# An antibody Fv against an archaeal DUF5611 protein

A leucine sits on a strand of the target, between a glutamate and an aspartate, offering a greasy foothold on a largely acidic surface. The target is a DUF5611 domain-containing protein from Archaea, and the binder is an antibody Fv. Every structure here is computed, and every effect reflects how a prediction model scores the interface, with nothing measured.

Target sequence: MDYSFKRGFKPDMERIRKVLEEEFPAEIKELDGMLSLSFGALKSIQVSINNKKLNVTTESYSDAKDDQILDTNKRFRNFLEKATGYTAKQRLQMAKKEVSKESKGS

Starting design: VH: QVQLVQSGAEVKKPGASVKVSCKASGYTFTKYNMNWVRQAPRQGLEWMGMINPRSGFTRYAQKFKDRVTMTRDTSTSTVYMELSSLRSEDTAVYYCARLPVSPRRDDSGYWGQGTLVTVSS VL: DIVMTQTPLSLSVTPGQPASISCRSSESLRFSKRISALYWYLHKPGQPPQLLIYLASNRASGVPDRFSGSGSGTDFTLKISRVEAEDVGVYYCMQDLNWPVTFGGGTKVEIK

Backbone model:
């Protein structure tokens, strides 16, 4: 999943690493320019910057408990907001505007 | 600069418990998992488990799941591994280790000096 | 659990001759299309294990270039182009893709 950065939020891996450290109490591996960690309900979170966008790939445990899922999802949402500068609501609104624009233009 | 210093050798009887310490220095203790690996005489390396010092989260190898407990004390930058219900087969050198995390940045990991635990009647 | 199978169990090598050690995993170790989470260690008596190769093919700092790793997915090889006396010890492959971390059974390398 690729995420755009808001103005003032630099596409910088060291900044992204610090945001990951703030939100996830987990060891962060750095492999081939990608940051990787495991936490809670997420078996893996892989993060990189490609073409000035934040690329995030996740894999979930199938048997995580509800409390783990809720905590992990809250931390993940906080991570995306701090990293990109956009809230989940703002990212949803940006996607809705893009769909509306494409519908009118076609 | 990075050092992992383990507690000294121990001799135990079958059925007892042993608690090995690993004091870390030279880095931010809470940023890295601490792993425990052992080697029994004439046997290979065997991963026992890990602890994340920040959260206290642990994962254990299935073989040890019911007998091992890993804990940490962030105020002393120390990790502990306790193995209960000892058997003669638990005679081994026990290592704490940081496994490679950013190996392209010369972070090839760090190992303690090892702690010999001898279990004998 | 990912099972790591090493062959041979031991090698007796004349100094200056090559050695080759195989490691096979029960599951793919691919972290990404180009990277496998496979590591090679040398364990000498009285010392902690020493990392030789990380991510299947990259030499760790200070490791002589006579050591090389290759392979991807499930089949991996460590080669020593010219074995020296200081290379004696037990070699282990290790995967760190998933918990539990697992090691191969080891390959003892001796000088004839």
């Amino acid at each position: 999943m690729d995420y755009s950065f808001k103005r003032g939020f630099k596409p910088d891996m060291e900044r992204i690493r610090k945001v990951l450290e703030e939100e996830f109490p987990a060891e962060i591996k750095e492999l081939d320019g990608m940051l990787s960690l495991s936490f809670g309900a997420l078996k893996s979170i892989q993060v990189s910057i490609n073409n000035k966008k934040l690329n995030v790939t996740t894999e979930s445990y199938s048997d995580a408990k509800d409390d783990q899922i809720l905590d992990t999802n809250k931390r993940f949402r906080n991570f995306l907001e701090k990293a990109t500068g956009y809230t989940a609501k703002q990212r949803l609104q940006m996607a809705k505007k893009e769909v509306s624009k494409e519908s009118k233009g076609s | 600069q990075v050092q992992l210093v383990q507690s000294g050798a121990e001799v135990k009887k079958p059925g007892a418990s042993v608690k090995v310490s690993c004091k870390a220095s030279g880095y931010t203790f809470t940023k890295y998992n601490m792993n425990w690996v052992r080697q029994a005489p004439r046997q290979g390396l065997e991963w026992m488990g890990m602890i994340n010092p920040r959260s206290g989260f642990t994962r254990y190898a299935q073989k040890f799941k019911d007998r091992v407990t890993m804990t940490r004390d962030t105020s002393t930058s120390t990790v502990y591994m306790e193995l209960s219900s000892l058997r003669s087969e638990d005679t081994a050198v026990y290592y704490c280790a940081r496994l490679p995390v950013s190996p392209r940045r010369d972070d090839s990991g760090y190992w303690g000096q090892g702690t010999l635990v001898t279990v004998s009647s | 659990d990912i099972v790591m199978t090493q062959t041979p169990l031991s090698l007796s090598v004349t100094p200056g001759q090559p050695a080759s050690i195989s490691c096979r995993s029960s599951e793919s170790l691919r972290f990404s299309k180009r990277i496998s989470a496979l590591y090679w260690y040398l364990h000498k008596p009285g010392q902690p294990p020493q990392l030789l190769i990380y991510l299947a093919s990259n030499r760790a700092s200070g490791v002589p270039d006579r050591f090389s790793g290759s392979g991807s997915g499930t089949d991996f090889t460590l080669k020593i182009s010219r074995v020296e006396a200081e290379d004696v010890g037990v070699y282990y492959c290790m995967q760190d893709l998933n918990w539990p971390v697992t090691f191969g059974g080891g390959t003892k390398v001796e000088i004839k």

HC and LC mark the binder's heavy and light chains, and numbering is sequential along each chain. In the starting model, LC F31, I35 and L55 gather around that leucine, target L31, while LC D96 forms a salt bridge with target K29. HC V101 pairs its backbone with that of target E30, HC N33 hydrogen-bonds to target E27, and CDR-H2 rests against target P25.

## Basic residues in CDR-H1 and CDR-H3

The HC K31E mutant is strongly disfavored by the calculation relative to the starting design. The lysine, in CDR-H1, only grazes target E21 and E27, and with glutamate there the complex cannot be placed reliably. The likely trouble is electrostatic, since the swap turns a positive charge negative beside acidic side chains. The lysine stays.

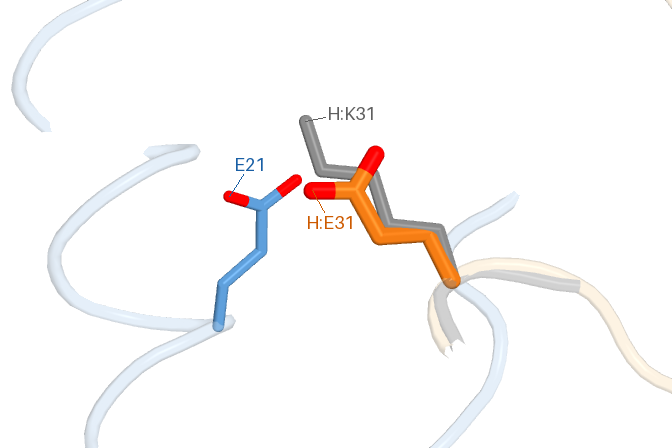
HC K31E laid onto the earlier design's pose near target E21, with the old side chain gray, the new one orange and the target blue. These views use one predicted model apiece and draw its polar contacts as dashes; only those that persist from model to model count as bonds in the text.

With HC R104Q, in CDR-H3, predicted affinity is much lower, so the arginine is retained. It has no consistent partner on the target, and the mutant gives no trustworthy pose, so contacts don't explain the drop. Longer-range attraction to the acidic surface or a role in shaping the loop are both possible.

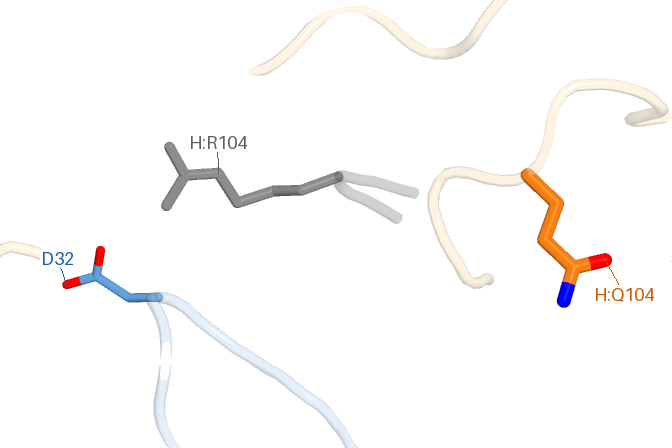
HC R104Q laid onto the earlier design's pose, with target D32.

## CDR-L1 facing the target's leucine

LC A37L is predicted to boost binding. The alanine makes no lasting contact with the target, whereas leucine reaches target L31. The longer side chain probably fills spare room and buries more nonpolar surface, without bringing a polar group that needs a partner. This mutant becomes the best design so far.

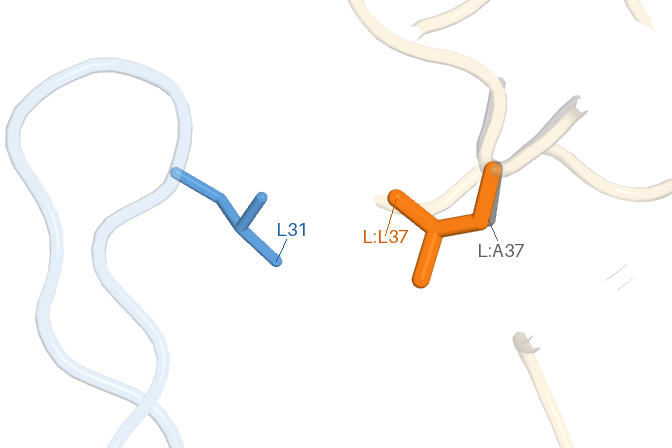
LC A37L beside target L31.

## CDR-H2 and the aromatic ring of CDR-L1

The HC N52W mutant is far inferior by the score to the best design so far. This CDR-H2 asparagine lies lightly against the target loop of P25, A26 and E27. The tryptophan version has no dependable pose, and my inference is that an indole is too large to fit so near the loop.

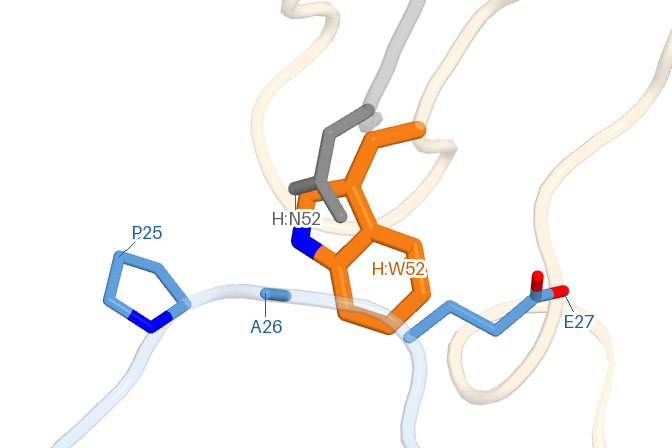
HC N52W with target P25, A26 and E27.

LC F31Y is predicted to diminish binding sharply. The phenylalanine lies across target L31, M34, S36 and Q46, a strand surface with a hydrophobic patch. Tyrosine adds only a hydroxyl, yet the model no longer settles on a binding mode. That oxygen may clash, or be buried without a hydrogen-bond partner, and the design keeps phenylalanine.

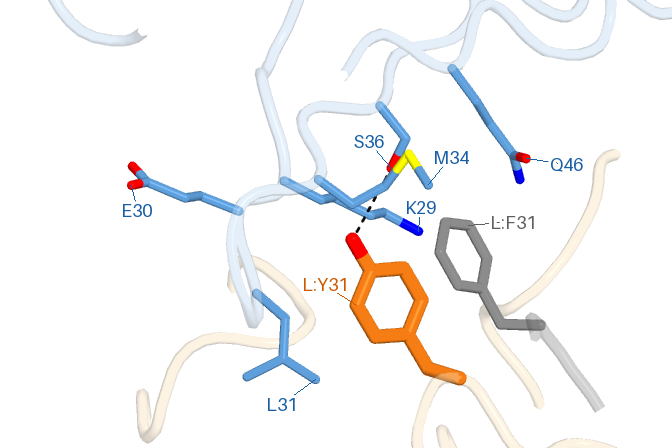
LC F31Y among target K29, E30, L31, M34, S36 and Q46.

Back in CDR-H2, HC R54Y is disfavored by the calculation and is set aside. Arginine leans on target P25 and hydrogen-bonds to the backbone of target E21 and E22, while tyrosine keeps just the proline contact. Losses also appear elsewhere: HC S55 leaves target P25, LC R34 loses its salt bridge to target D32, and LC W99 comes away from target S38. That spread suggests the ring shifts how the whole Fv sits.

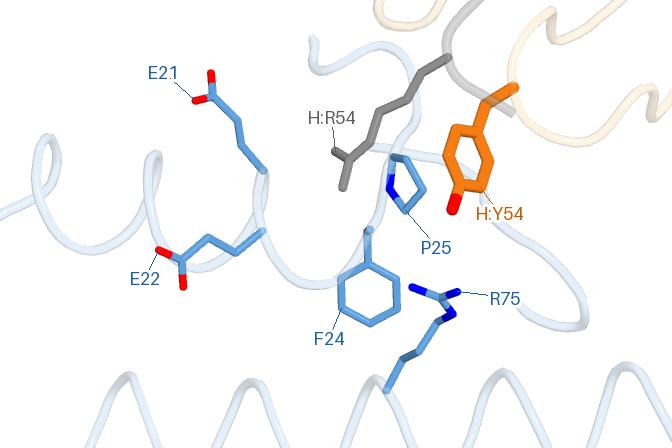
HC R54Y with target E21, E22, F24, P25 and R75.

Predicted affinity is far lower for HC N52D. Aspartate is almost the same shape as the asparagine that skims target P25, A26 and E27, but it yields no reliable complex. Bulk cannot be the reason here, and repulsion from target E27 is more plausible. Taken with the tryptophan result, this suggests a position that needs to be both compact and neutral.

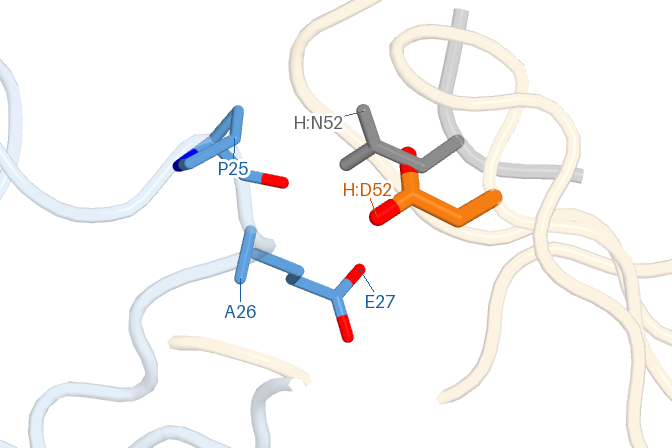
HC N52D next to target P25, A26 and E27.

## CDR-H1 at the target's loop

The calculation heavily disfavors HC N33K. Asparagine fits against target E27 and makes a hydrogen bond to it that involves the backbone, while the lysine mutant's placement is uncertain. A positive charge near a glutamate looks attractive on paper, but a long, flexible lysine probably cannot reproduce the close fit of a short amide.

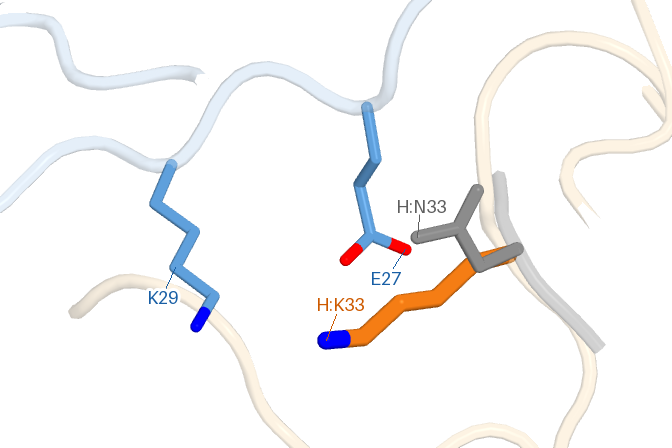
HC N33K laid onto the earlier design's pose, with target E27 and K29.

## CDR-L1 and CDR-H3 around target E30 to D32

LC I35V is superior by the score, and it joins LC A37L in the best design so far. Isoleucine touches target L31 and D32, whereas valine, one carbon smaller, touches only D32. A lost contact doesn't itself explain a gain. With LC L37 now against the target's leucine, trimming this neighbor may relieve crowding, though the swap is not tested without LC L37.

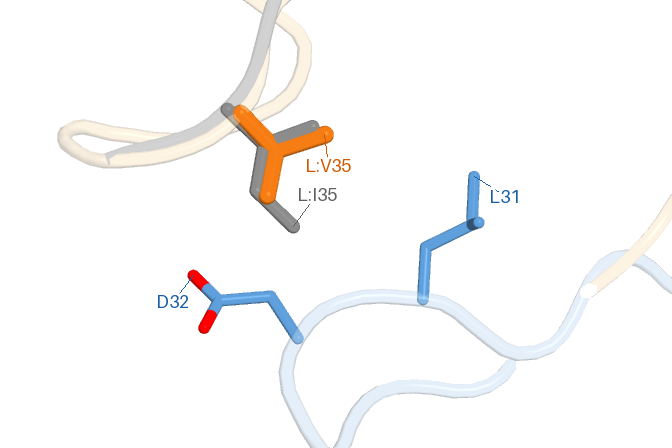
LC I35V with target L31 and D32.

For HC P103D, in CDR-H3, predicted affinity is higher, and the swap is carried forward. Proline only brushes target E30 and L31. Aspartate makes a main-chain hydrogen bond with the backbone of target E30, lies against target L31 and hydrogen-bonds to the backbone of target D32.

Proline has no amide hydrogen, so replacing it plausibly extends the backbone pairing begun by HC V101. The new bonds seem to outweigh the cost of another acid here. With no other replacement tested, the contributions of removing proline and adding aspartate can't be separated.

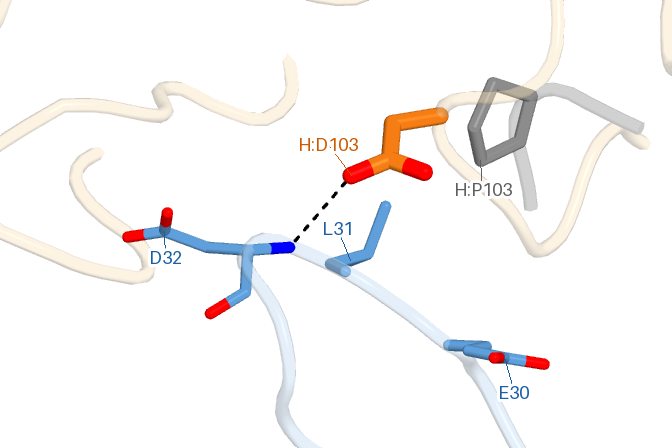
HC P103D alongside target E30, L31 and D32.

LC R34K leaves predicted affinity essentially unchanged. The CDR-L1 arginine both rests on target D32 and forms a salt bridge with it, while lysine keeps the contact without the bridge. That particular ion pair seems dispensable, at least while a positive charge remains nearby. The best design so far keeps arginine.

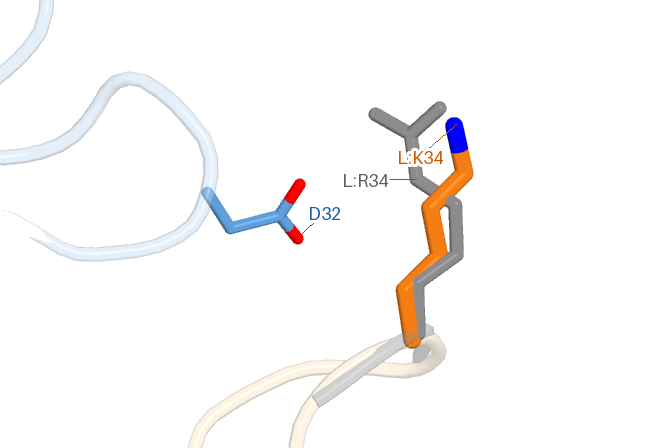
LC R34K beside target D32.

HC S102E is predicted to diminish binding greatly and is not kept. The small CDR-H3 serine sits against target E30, and glutamate puts its own negative charge close to that carboxylate. Repulsion is the natural reading. Compare HC D103 next door, which finds backbone to bond with: whether an acid is tolerated appears to depend on exactly what it faces.

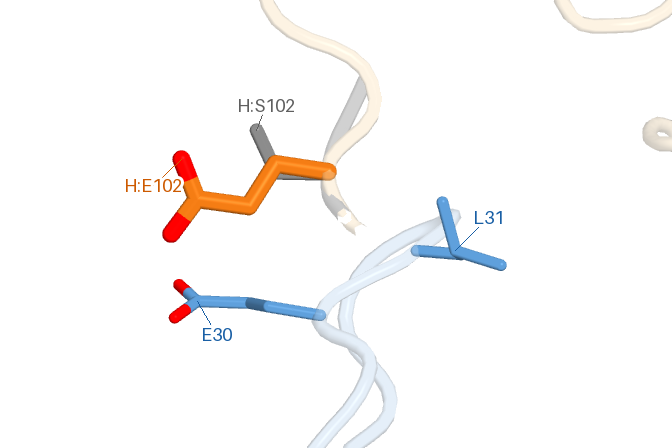
HC S102E with target E30 and L31.

## CDR-H2 and CDR-H1 along target E21 to E27

The HC R54K mutant is about level by the score with the best design so far. In this background arginine hydrogen-bonds to the backbone of target E21 and lies against target P25, and lysine does the same. Both offer an aliphatic stem ending in a hydrogen-bond donor, which probably explains the tie. Arginine remains.

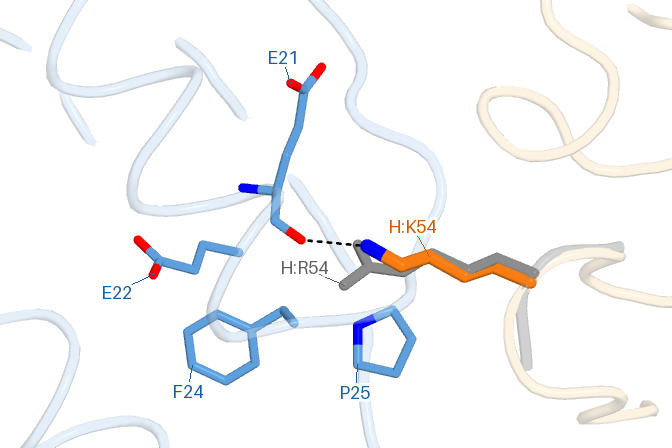
HC R54K with target E21, E22, F24 and P25.

HC N33P is markedly inferior by the score. Asparagine nestles against target E27, with hydrogen bonds involving both backbone and side chain, and the proline mutant has no convincing docked arrangement. Proline cannot donate a hydrogen bond and may also distort CDR-H1. Since lysine fares as poorly, the short amide's specific fit is probably what matters, and it is retained.

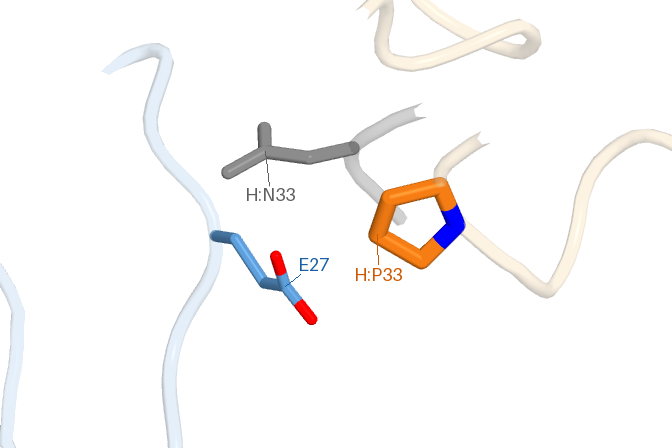
HC N33P beside target E27.

HC R54H makes little difference to predicted binding, so arginine again stays. Histidine keeps the contact with target P25 but gives up the hydrogen bond to the backbone of target E21. That bond therefore looks optional, and lost hydrogen bonding alone is a weak explanation for the tyrosine result. Tyrosine's larger ring is a likelier cause, although it is tested in an earlier background.

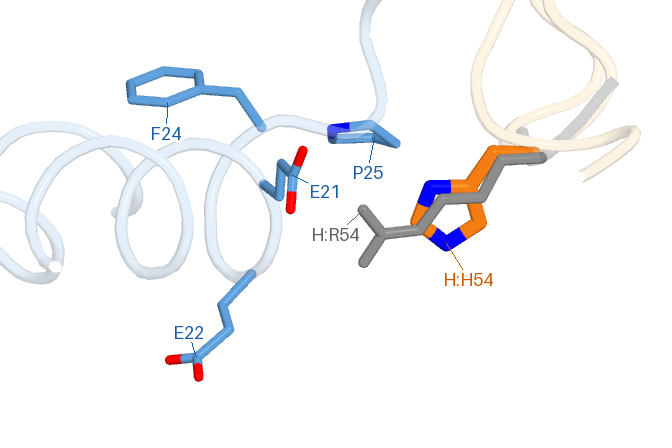
HC R54H with target E21, E22, F24 and P25.

## The interface as a whole

The best design overall carries LC A37L, LC I35V and HC P103D. Its predicted affinity is much higher than that of the starting design, and its interface is modelled with confidence.

Final design: VH: QVQLVQSGAEVKKPGASVKVSCKASGYTFTKYNMNWVRQAPRQGLEWMGMINPRSGFTRYAQKFKDRVTMTRDTSTSTVYMELSSLRSEDTAVYYCARLPVSDRRDDSGYWGQGTLVTVSS VL: DIVMTQTPLSLSVTPGQPASISCRSSESLRFSKRVSLLYWYLHKPGQPPQLLIYLASNRASGVPDRFSGSGSGTDFTLKISRVEAEDVGVYYCMQDLNWPVTFGGGTKVEIK

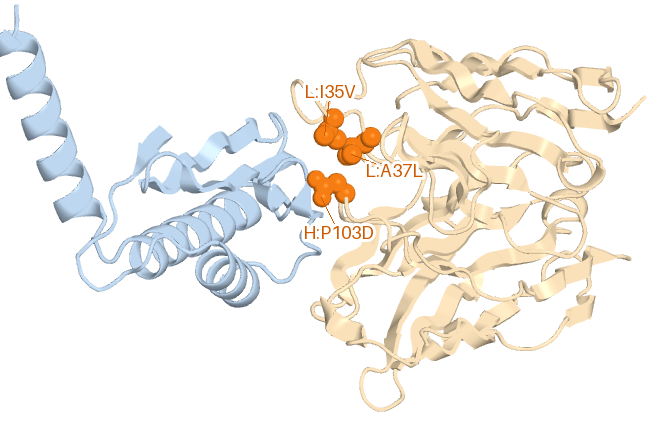
The whole final complex, with the target pale blue, the binder pale orange and the side chains that differ from the start as orange spheres.

The predictions favor a well-fitted nonpolar cluster around target L31: phenylalanine at LC 31 and leucine at LC 37, alongside LC L55, with the smaller valine at LC 35. Along target E30 to D32, they favor a CDR-H3 that hydrogen-bonds to the backbone through HC V101 and D103, with a small, neutral serine between them. At the target loop ending in E27, they prefer asparagine at both HC 33 and HC 52. The salt bridge from LC D96 to target K29 is present in the starting and final models, though no swap tests it.

There is more freedom at LC 34, which takes arginine or lysine, and at HC 54, where arginine, lysine or histidine can cover target P25. The calculation argues against giving up the basic residues at HC 31 and HC 104, and against acids at HC 31, 52 or 102. It also disfavors tryptophan at HC 52, tyrosine at HC 54 or LC 31, and lysine or proline in place of the asparagine that holds target E27.